An exposed strand edge offers a binder backbone hydrogen bonds, but water can supply those too. To compete, a binder generally has to align a strand of its own while fitting side chains against the surrounding surface. This site on prefoldin subunit 4 from Paramecium posed that problem, with a short strand beside a partly polar helix and neighboring loops. All structures and binding effects described here were inferred by computation, not observed in experiments.

Target sequence: MKFTSTDNIEVDRQDQQKINSFSRFNLQYHELIRLNQARKDELTRLSDGKDEMELMEDDEKIPYKFGDSFVRVSVEKARTLIDEQVVQIKKQFEEDTKKIEETLKQMNNLKAKLYAKFGSQINLDDE

Starting 64-residue minibinder: QPIPIDLSLEEREDYLELRAKVERPSPEAEREVLRKAKAVARQYGAAAIILQRDGNTYYARLFR

Folding the sequences together gives this model.
């Protein structure tokens, strides 16, 4: 294996566009991972909240957060609202899981093209 | 004993260029240049490093 190379490969505008696209997809990938981790944490908090309500009477009033405000609702209504939130969070989680997979596929495609052209001369940061 | 490397940095229109002049090119020198380039890339926010050599000078081009 050569420890140095005298065949420097030109970086043209299309190569720079591929690198920029890879960088944008890499940022999107990490943001989607962060969002889905936050969704897992929220699902845990909602599950814990339902467990705490098990000891309460259905007509008892508790504060429930709507946006940035708290509104008093019955425990029965709070359970319904939590169940609806869980459904929406799981839906968003599955949708963004698919986007993560698509983003990774596009990143791998760009990596393959860049490595095919530049070989060991290119080092990509995808973590 | 550390490998002596003379470093300079130049901002280009679309990338940052790290020039690393060494007394003698070697696999060890190349690894050290790449290590330094990766540290700069993290600070600059670069997604890619293209490392090339001409004579005793390594050119690390850092792309966002």
């Amino acid at each position: 294996m050569k420890f140095t190379s005298t065949d420097n490969i030109e970086v043209d505008r299309q190569d720079q566009q591929k690198i920029n696209s890879f960088s944008r997809f890499n940022l999107q990938y990490h943001e989607l991972i962060r969002l889905n981790q936050a969704r897992k944490d929220e699902l845990t908090r909602l599950s814990d909240g339902k467990d705490e309500m098990e000891l309460m009477e259905d007509d008892e009033k508790i504060p429930y957060k709507f946006g940035d405000s708290f509104v008093r609702v019955s425990v029965e209504k709070a359970r319904t609202l939590i169940d609806e939130q869980v459904v929406q969070i799981k839906k968003q989680f599955e949708e963004d899981t698919k986007k993560i997979e698509e983003t990774l596929k596009q990143m791998n495609n760009l990596k393959a093209k860049l490595y095919a052209k530049f070989g060991s001369q290119i080092n990509l940061d995808d973590e | 004993q550390p490998i002596p490397i003379d470093l300079s940095l130049e901002e280009r229109e679309d990338y940052l260029e790290l020039r690393a002049k060494v007394e003698r090119p070697s696999p060890e020198a190349e690894r050290e240049v790449l290590r330094k380039a990766k540290a700069v890339a993290r600070q600059y926010g670069a997604a890619a490093i293209i490392l090339q050599r001409d004579g005793n000078t390594y050119y690390a081009r850092l792309f966002r």

At the start, the binder's third strand paired with the target's backbone: A47 with target D125, I49 with target N123 and L51 with target Q121. Binder I50 lay against target V11, F118 and I122, while binder F63 touched target V11, Q16 and I19.

## Design 1: positions 11 and 14

With E11→P and D14→G, the binder was predicted to bind more tightly. Position 11, in the first strand, had no steady target contact before or after, and the loop residue D14 had only grazed target Q16. Binder A47 gained contact with target F22, while binder A48 left target I19 and binder F63 left target V11. Proline and glycine may have altered the local backbone, but neither can be credited alone. Both were kept in the running best.

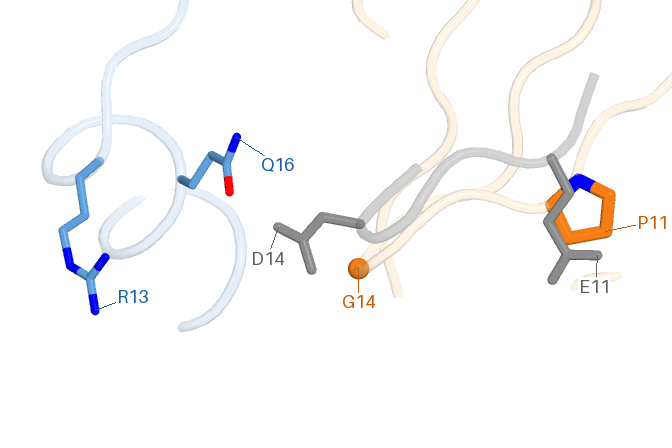
E11→P and D14→G with target R13 and Q16, showing old side chains in gray, new ones in orange and target residues in blue. Each close-up shows one of several predicted models, with close polar atoms joined by dashes; the discussion ignores those that don't recur across predictions.

## Design 2: positions 26 and 42

The calculation disfavored S26→Y with R42→K. The loop serine had brushed target F3, whereas the tyrosine found no steady partner, and helix position 42 had none in either form. The binder shifted, recovering the contacts lost in design 1 but losing those of its L34, A47 and Q52 with target N123, F22 and N8, respectively. The cause of the shift was unclear, and the pair was dropped.

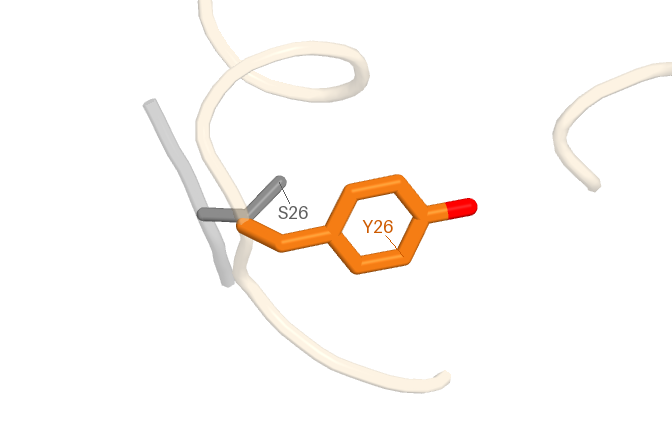
S26→Y, with the old binder laid onto the new pose and no target residue close enough to draw.

## Design 3: positions 47 and 49

A47→E and I49→V made the binder far less likely to bind, by the model, and no reliable pose emerged. Both positions had paired with the target's backbone, and A47 had also nestled against target F22, S23 and N26. A larger, charged side chain may have fitted poorly there, although the valine could also have contributed. Neither was kept.

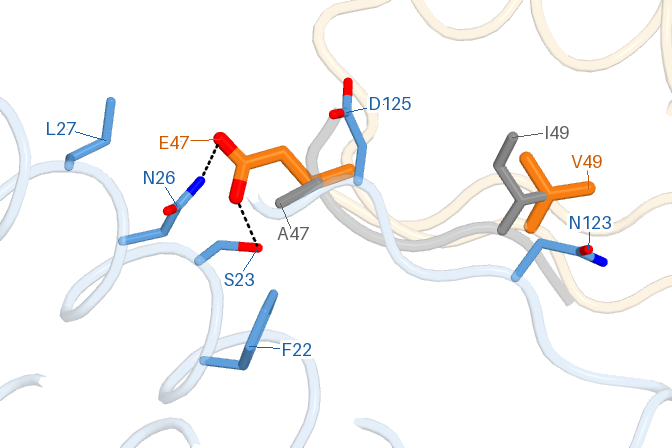
A47→E and I49→V with target F22, S23, N26, L27, N123 and D125.

## Design 4: positions 49 and 64

Combining I49→S with R64→S was predicted to diminish binding greatly. I49 had bonded to the backbone of target N123, and the terminal R64 had lightly touched target N20 and S23. The variant could not be placed with confidence and was discarded. Like valine, serine removed hydrophobic bulk that may have supported the pairing strand, but position 49 was never changed alone.

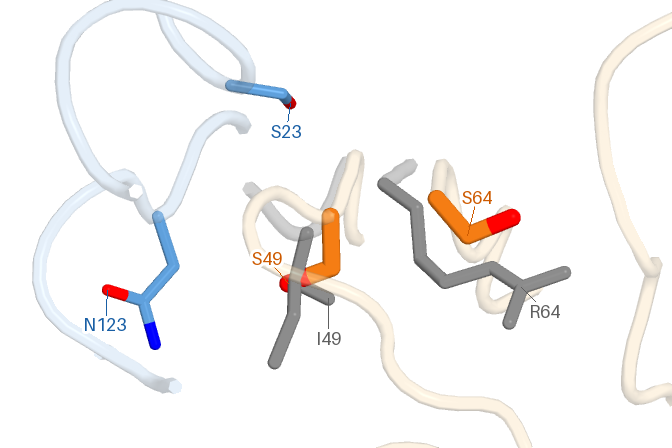
I49→S and R64→S with target S23 and N123.

## Design 5: positions 50 and 64

The pair I50→R and R64→K was strongly disfavored by the calculation, leaving the running best unchanged. I50 had occupied a hydrophobic patch formed by target V11, I19, F118 and I122, and the variant had no dependable pose. Burying a charge there was a likelier cause than the conservative change at the lightly engaged terminus, though the two were not separated.

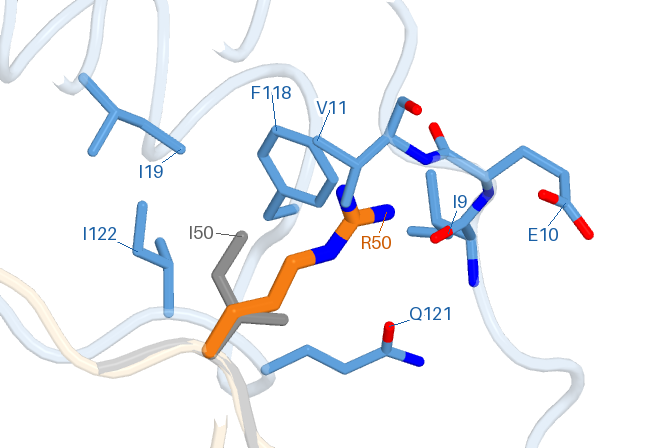
I50→R, with the variant laid onto the earlier design's pose beside target V11, I19, F118 and I122.

## Design 6: position 50

On its own, I50→L was predicted to boost binding. Leucine retained target F118 and I122, gave up V11 and I19, and added Q121. Elsewhere, the backbones of binder E13 and G14 formed hydrogen bonds to target Q16 and N20, respectively, and binder Y15 settled against Q16. Moving the side chain's branch one carbon outward may have seated the binder so that this loop could reach the target helix. The design became the running best.

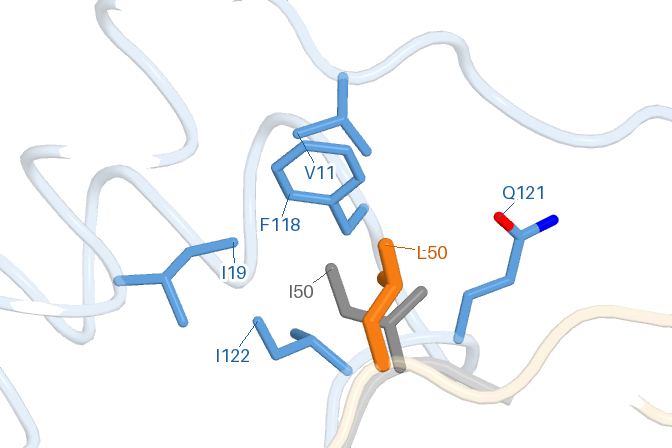
I50→L with target V11, I19, F118, Q121 and I122.

## Design 7: positions 7 and 32

L7→P together with E32→A left the binder more likely to bind, by the model. Neither the loop position 7 nor the helix position 32 touched the target steadily, before or after, so contacts did not explain the gain. Proline can stiffen a loop and alanine suits a helix, which suggested an effect on the binder's own fold. Both changes were carried forward.

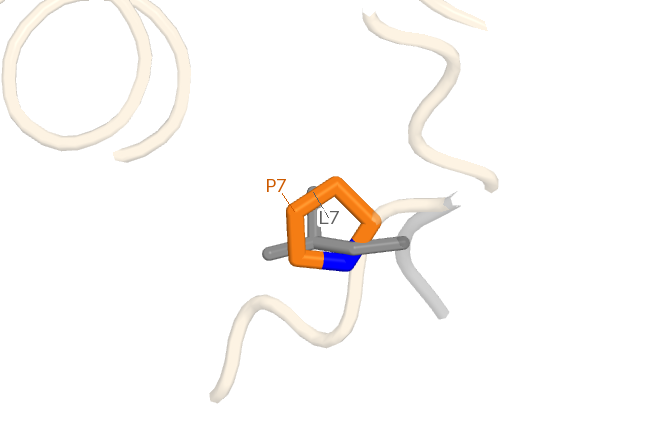
L7→P, with no target residue close enough to draw.

## Design 8: position 50

The reversal L50→I was predicted to bind more weakly. Isoleucine exchanged target Q121 for V11, and binder A47 picked up target F22, but binder E13, G14 and Y15 all lost their hold on the target helix. This mirrored design 6 and supported a link between side-chain shape at 50 and the loop's engagement. Leucine stayed.

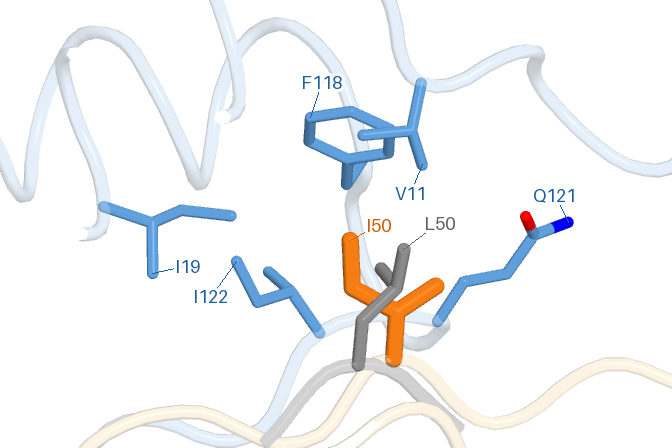
L50→I with target V11, I19, F118, Q121 and I122.

## Design 9: position 52

Q52→T was predicted to bind much more weakly. The glutamine had rested on target N8 while hydrogen-bonding to target Q121 and the backbone of target I9. Threonine kept only the N8 contact. Although polar, it was probably too short to bridge these two parts of the target, and it was not adopted.

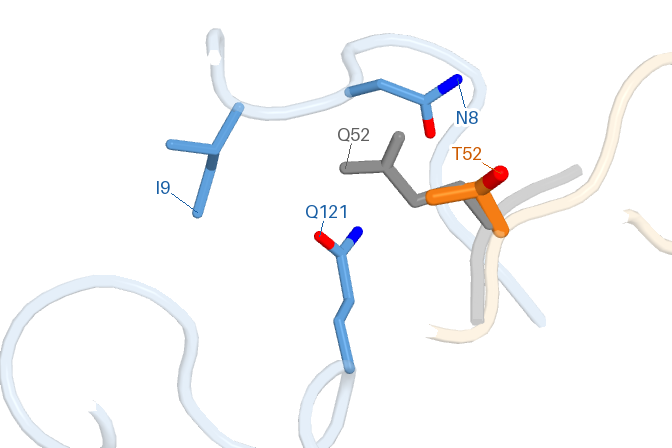
Q52→T with target N8, I9 and Q121.

## Design 10: position 48

The calculation strongly disfavored A48→Y. Alanine had lain just within reach of target I19, F22, S23, N123 and L124, between the helix and the strand. With tyrosine, no credible pose was found. The alanine's light contacts probably reflected a confined space with no room for a ring, and the running best retained it.

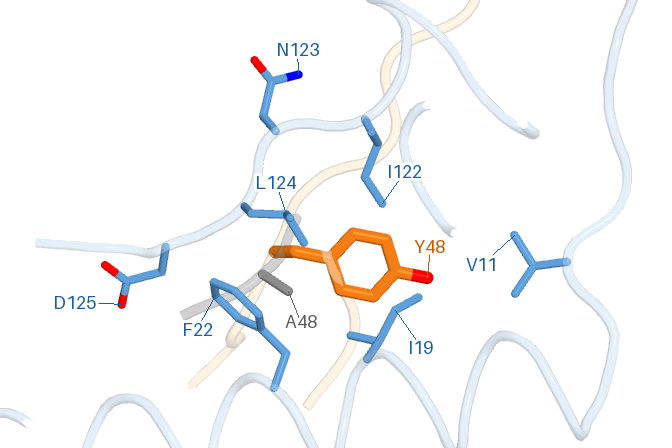
A48→Y with target I19, F22, N123 and L124.

## Design 11: positions 34 and 50

With L34→I and L50→W, binding was predicted to diminish sharply. Helix position 34 moved from target N123 to F3, which binder E30 and V33 also contacted. Tryptophan touched target V11, F118 and Q121 but lost I122. Binder Q52 lost both its hydrogen bonds, and binder A47 its bond to target S23. The bulky ring may have unseated the strand, though the helix change could have shared the blame. Both were rejected.

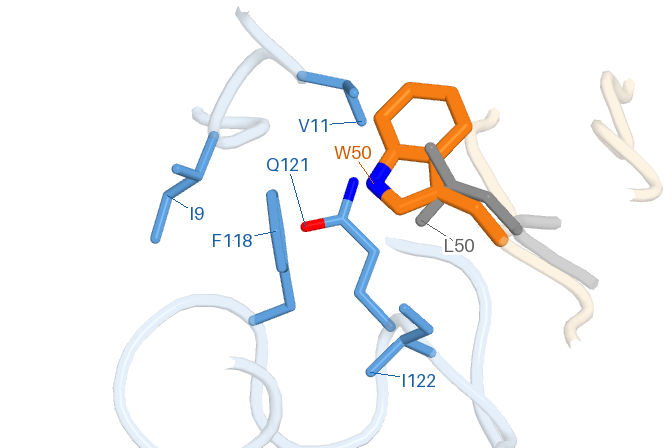
L50→W with target I9, V11, F118, Q121 and I122.

## Design 12: positions 52 and 63

A binder carrying Q52→F and F63→T was much less likely to bind, by the model. Phenylalanine at 52 still touched target N8 but had no polar group to bond with I9 or Q121. Threonine at 63 kept target I19 while losing Q16 and a backbone hydrogen bond to S23. The binder shifted, and its residues 13 to 15 disengaged. As in design 9, losing the glutamine's amide probably mattered, and the running best stood.

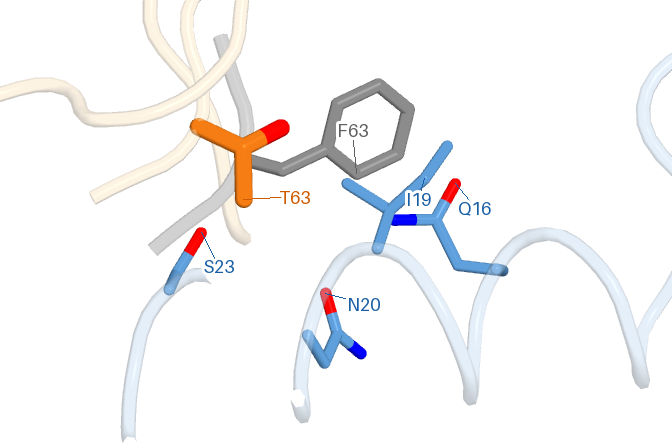
F63→T with target Q16, I19, N20 and S23.

## Design 13: position 50

L50→V was disfavored by the calculation. Valine touched target V11 and I122 but no longer reached F118 or Q121, and binder E13, G14 and Y15 lost their contacts. Like isoleucine, valine branches next to the backbone, so hydrophobicity apparently needed to come with leucine's shape and reach. The change was set aside.

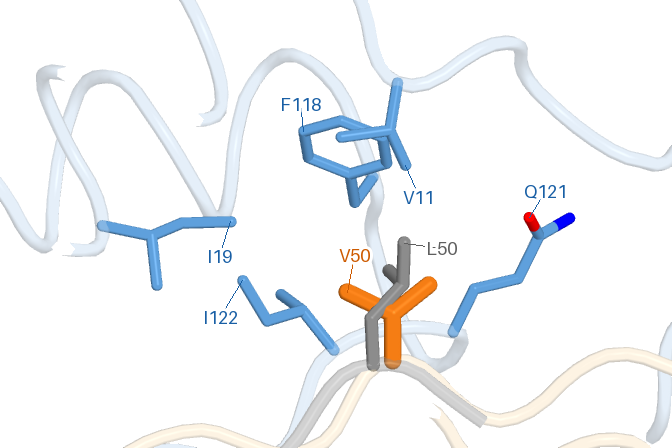
L50→V with target V11, I19, F118, Q121 and I122.

## Design 14: position 64

The single change R64→G was predicted to weaken binding greatly. Arginine's backbone had hydrogen-bonded to target N20, whereas glycine merely skimmed S23. Binder G14 also lost N20, binder Y15 left target Q16, and binder A47 lost its bond to S23. Since the arginine had bonded through its backbone, its side chain may have helped indirectly by positioning the terminus. It was retained.

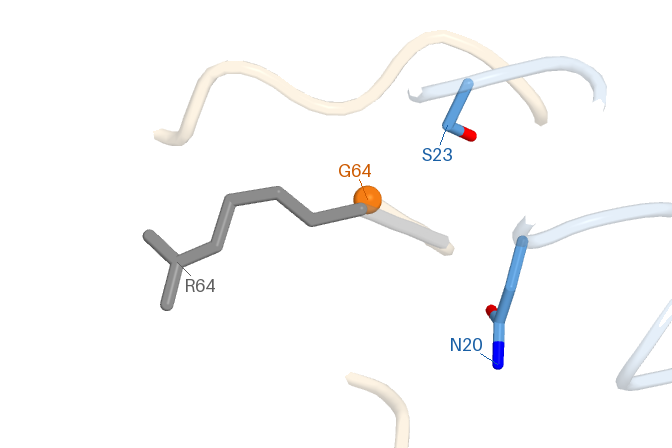
R64→G with target N20 and S23.

## Design 15: positions 51 and 61

L51→T with R61→I was heavily disfavored by the calculation. Threonine preserved the backbone pairing with target Q121, touched M1 and F3, and bonded to the backbones of K2 and Q121. Position 61 lost its faint contact with target V11. The binder shifted, bringing its helix onto target F3 and detaching its G14 and Y15. The new polar contacts apparently did not make up for those lost, and neither change was kept.

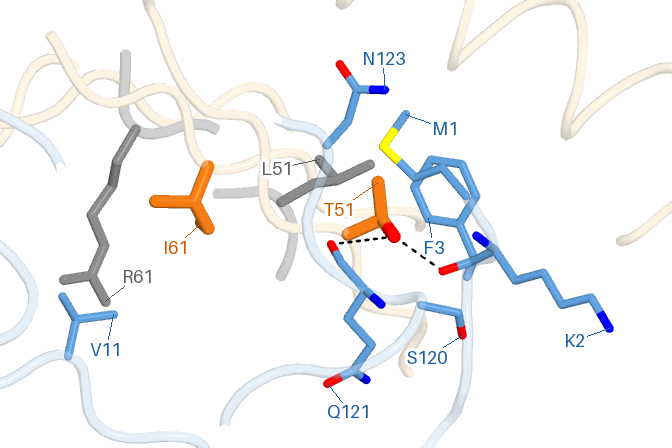
L51→T and R61→I with target M1, K2, F3, V11 and Q121.

## Design 16: position 51

By the model, L51→R made binding far less likely. Arginine maintained the pairing with target Q121 and added hydrogen bonds to N123 and the backbone of S120. However, binder L34 lost target N123, and binder G14 and A47 lost their bonds to target N20 and S23. Leucine's value may have lain in a size and shape that supported the surrounding structure. It remained in the running best.

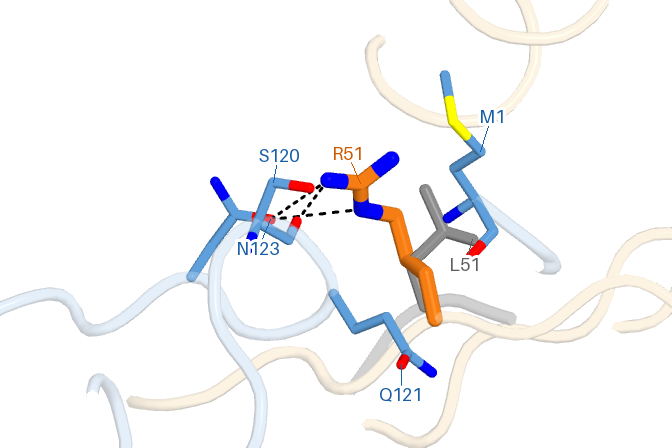
L51→R with target M1, S120, Q121 and N123.

## Design 17: positions 47 and 64

The variant with A47→Y and R64→P was predicted to bind far more weakly. Tyrosine still paired with target D125 and touched S23, but exchanged N26 for L27 and D125 contacts and lost the hydrogen bond to S23. Proline lost the bond to target N20, and binder G14 and Y15 came away. Either the ring's bulk or proline's constrained backbone could have been responsible. Both were discarded.

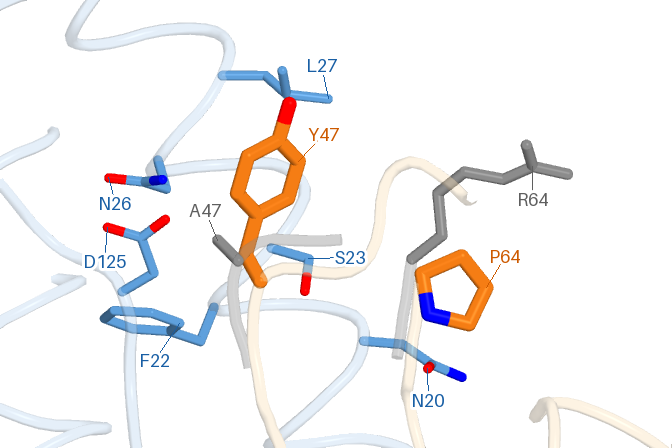
A47→Y and R64→P with target N20, S23, N26, L27 and D125.

## Design 18: positions 47 and 51

A47→L and L51→V together were predicted to diminish binding substantially. Both positions kept their strand pairing, and leucine still touched target S23 and N26. Yet binder positions 47 and 63 no longer hydrogen-bonded to S23, and binder G14 and Y15 disengaged. Extra bulk at 47 or poorer support at 51 may have disturbed the fit against the target helix, and the running best was unchanged.

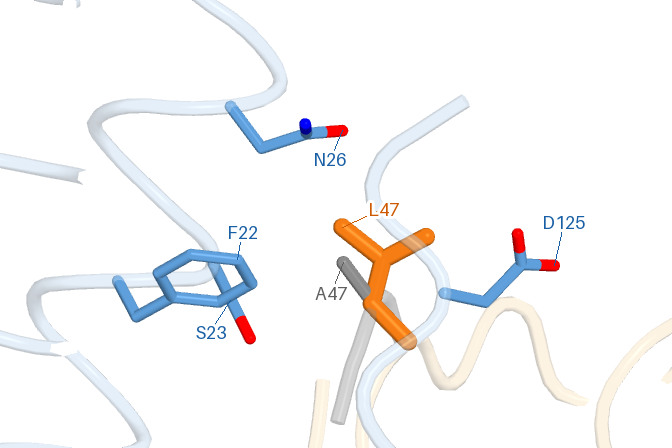
A47→L with target F22, S23, N26 and D125.

## Design 19: positions 51 and 63

The calculation strongly disfavored L51→F with F63→W. Phenylalanine kept the backbone pairing with target Q121. Tryptophan still covered target Q16 and I19 but lost the backbone bond to S23, as did binder A47, while binder G14 and Y15 lost their contacts. One or both larger rings may have held the binder off the helix. The pair was not adopted.

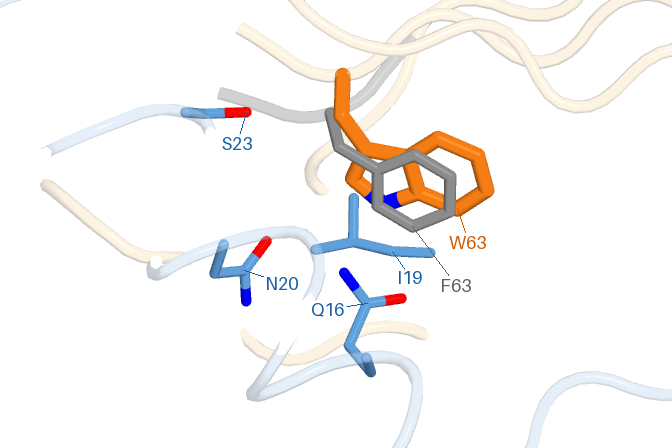
F63→W with target Q16, I19, N20 and S23.

## What the predictions favored

Design 7 was the best overall, carrying L7→P, E11→P, D14→G, E32→A and I50→L. It had a confidently modelled interface and was predicted to bind much more tightly than the start.

Final sequence: QPIPIDPSLEPREGYLELRAKVERPSPEAERAVLRKAKAVARQYGAAAILLQRDGNTYYARLFR

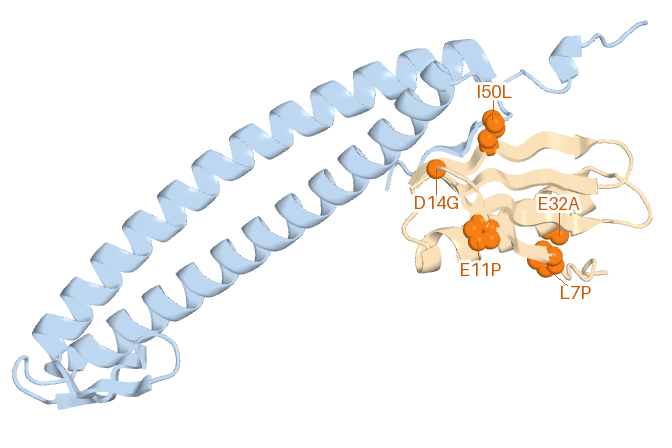
The final complex, with the target in pale blue, the binder in pale orange and side chains that differ from the start as orange spheres.

The predictions favored a binder that paired its A47, I49 and L51 with the target's strand while also holding the target's helix. That second hold came from backbone hydrogen bonds of binder E13, G14, A47, F63 and R64 to target Q16, N20 and S23, with binder Y15 and F63 lying against Q16. Binder L34 covered target N123, and the backbone of binder R53 bonded to target N8.

Single changes gave the clearest guidance on side chains: a small alanine at 48, leucine at 50 against target F118 and I122, leucine at 51, the long amide of glutamine at 52, and arginine rather than glycine at 64. Paired changes suggested, less firmly, keeping alanine at 47, isoleucine at 49 and phenylalanine at 63.

The calculation disfavored designs with added bulk at 47 or 48, with charge, a large ring or branching next to the backbone at 50, or without the bridging amide at 52. New contacts near the target's amino terminus did not rescue designs that loosened their hold on its helix.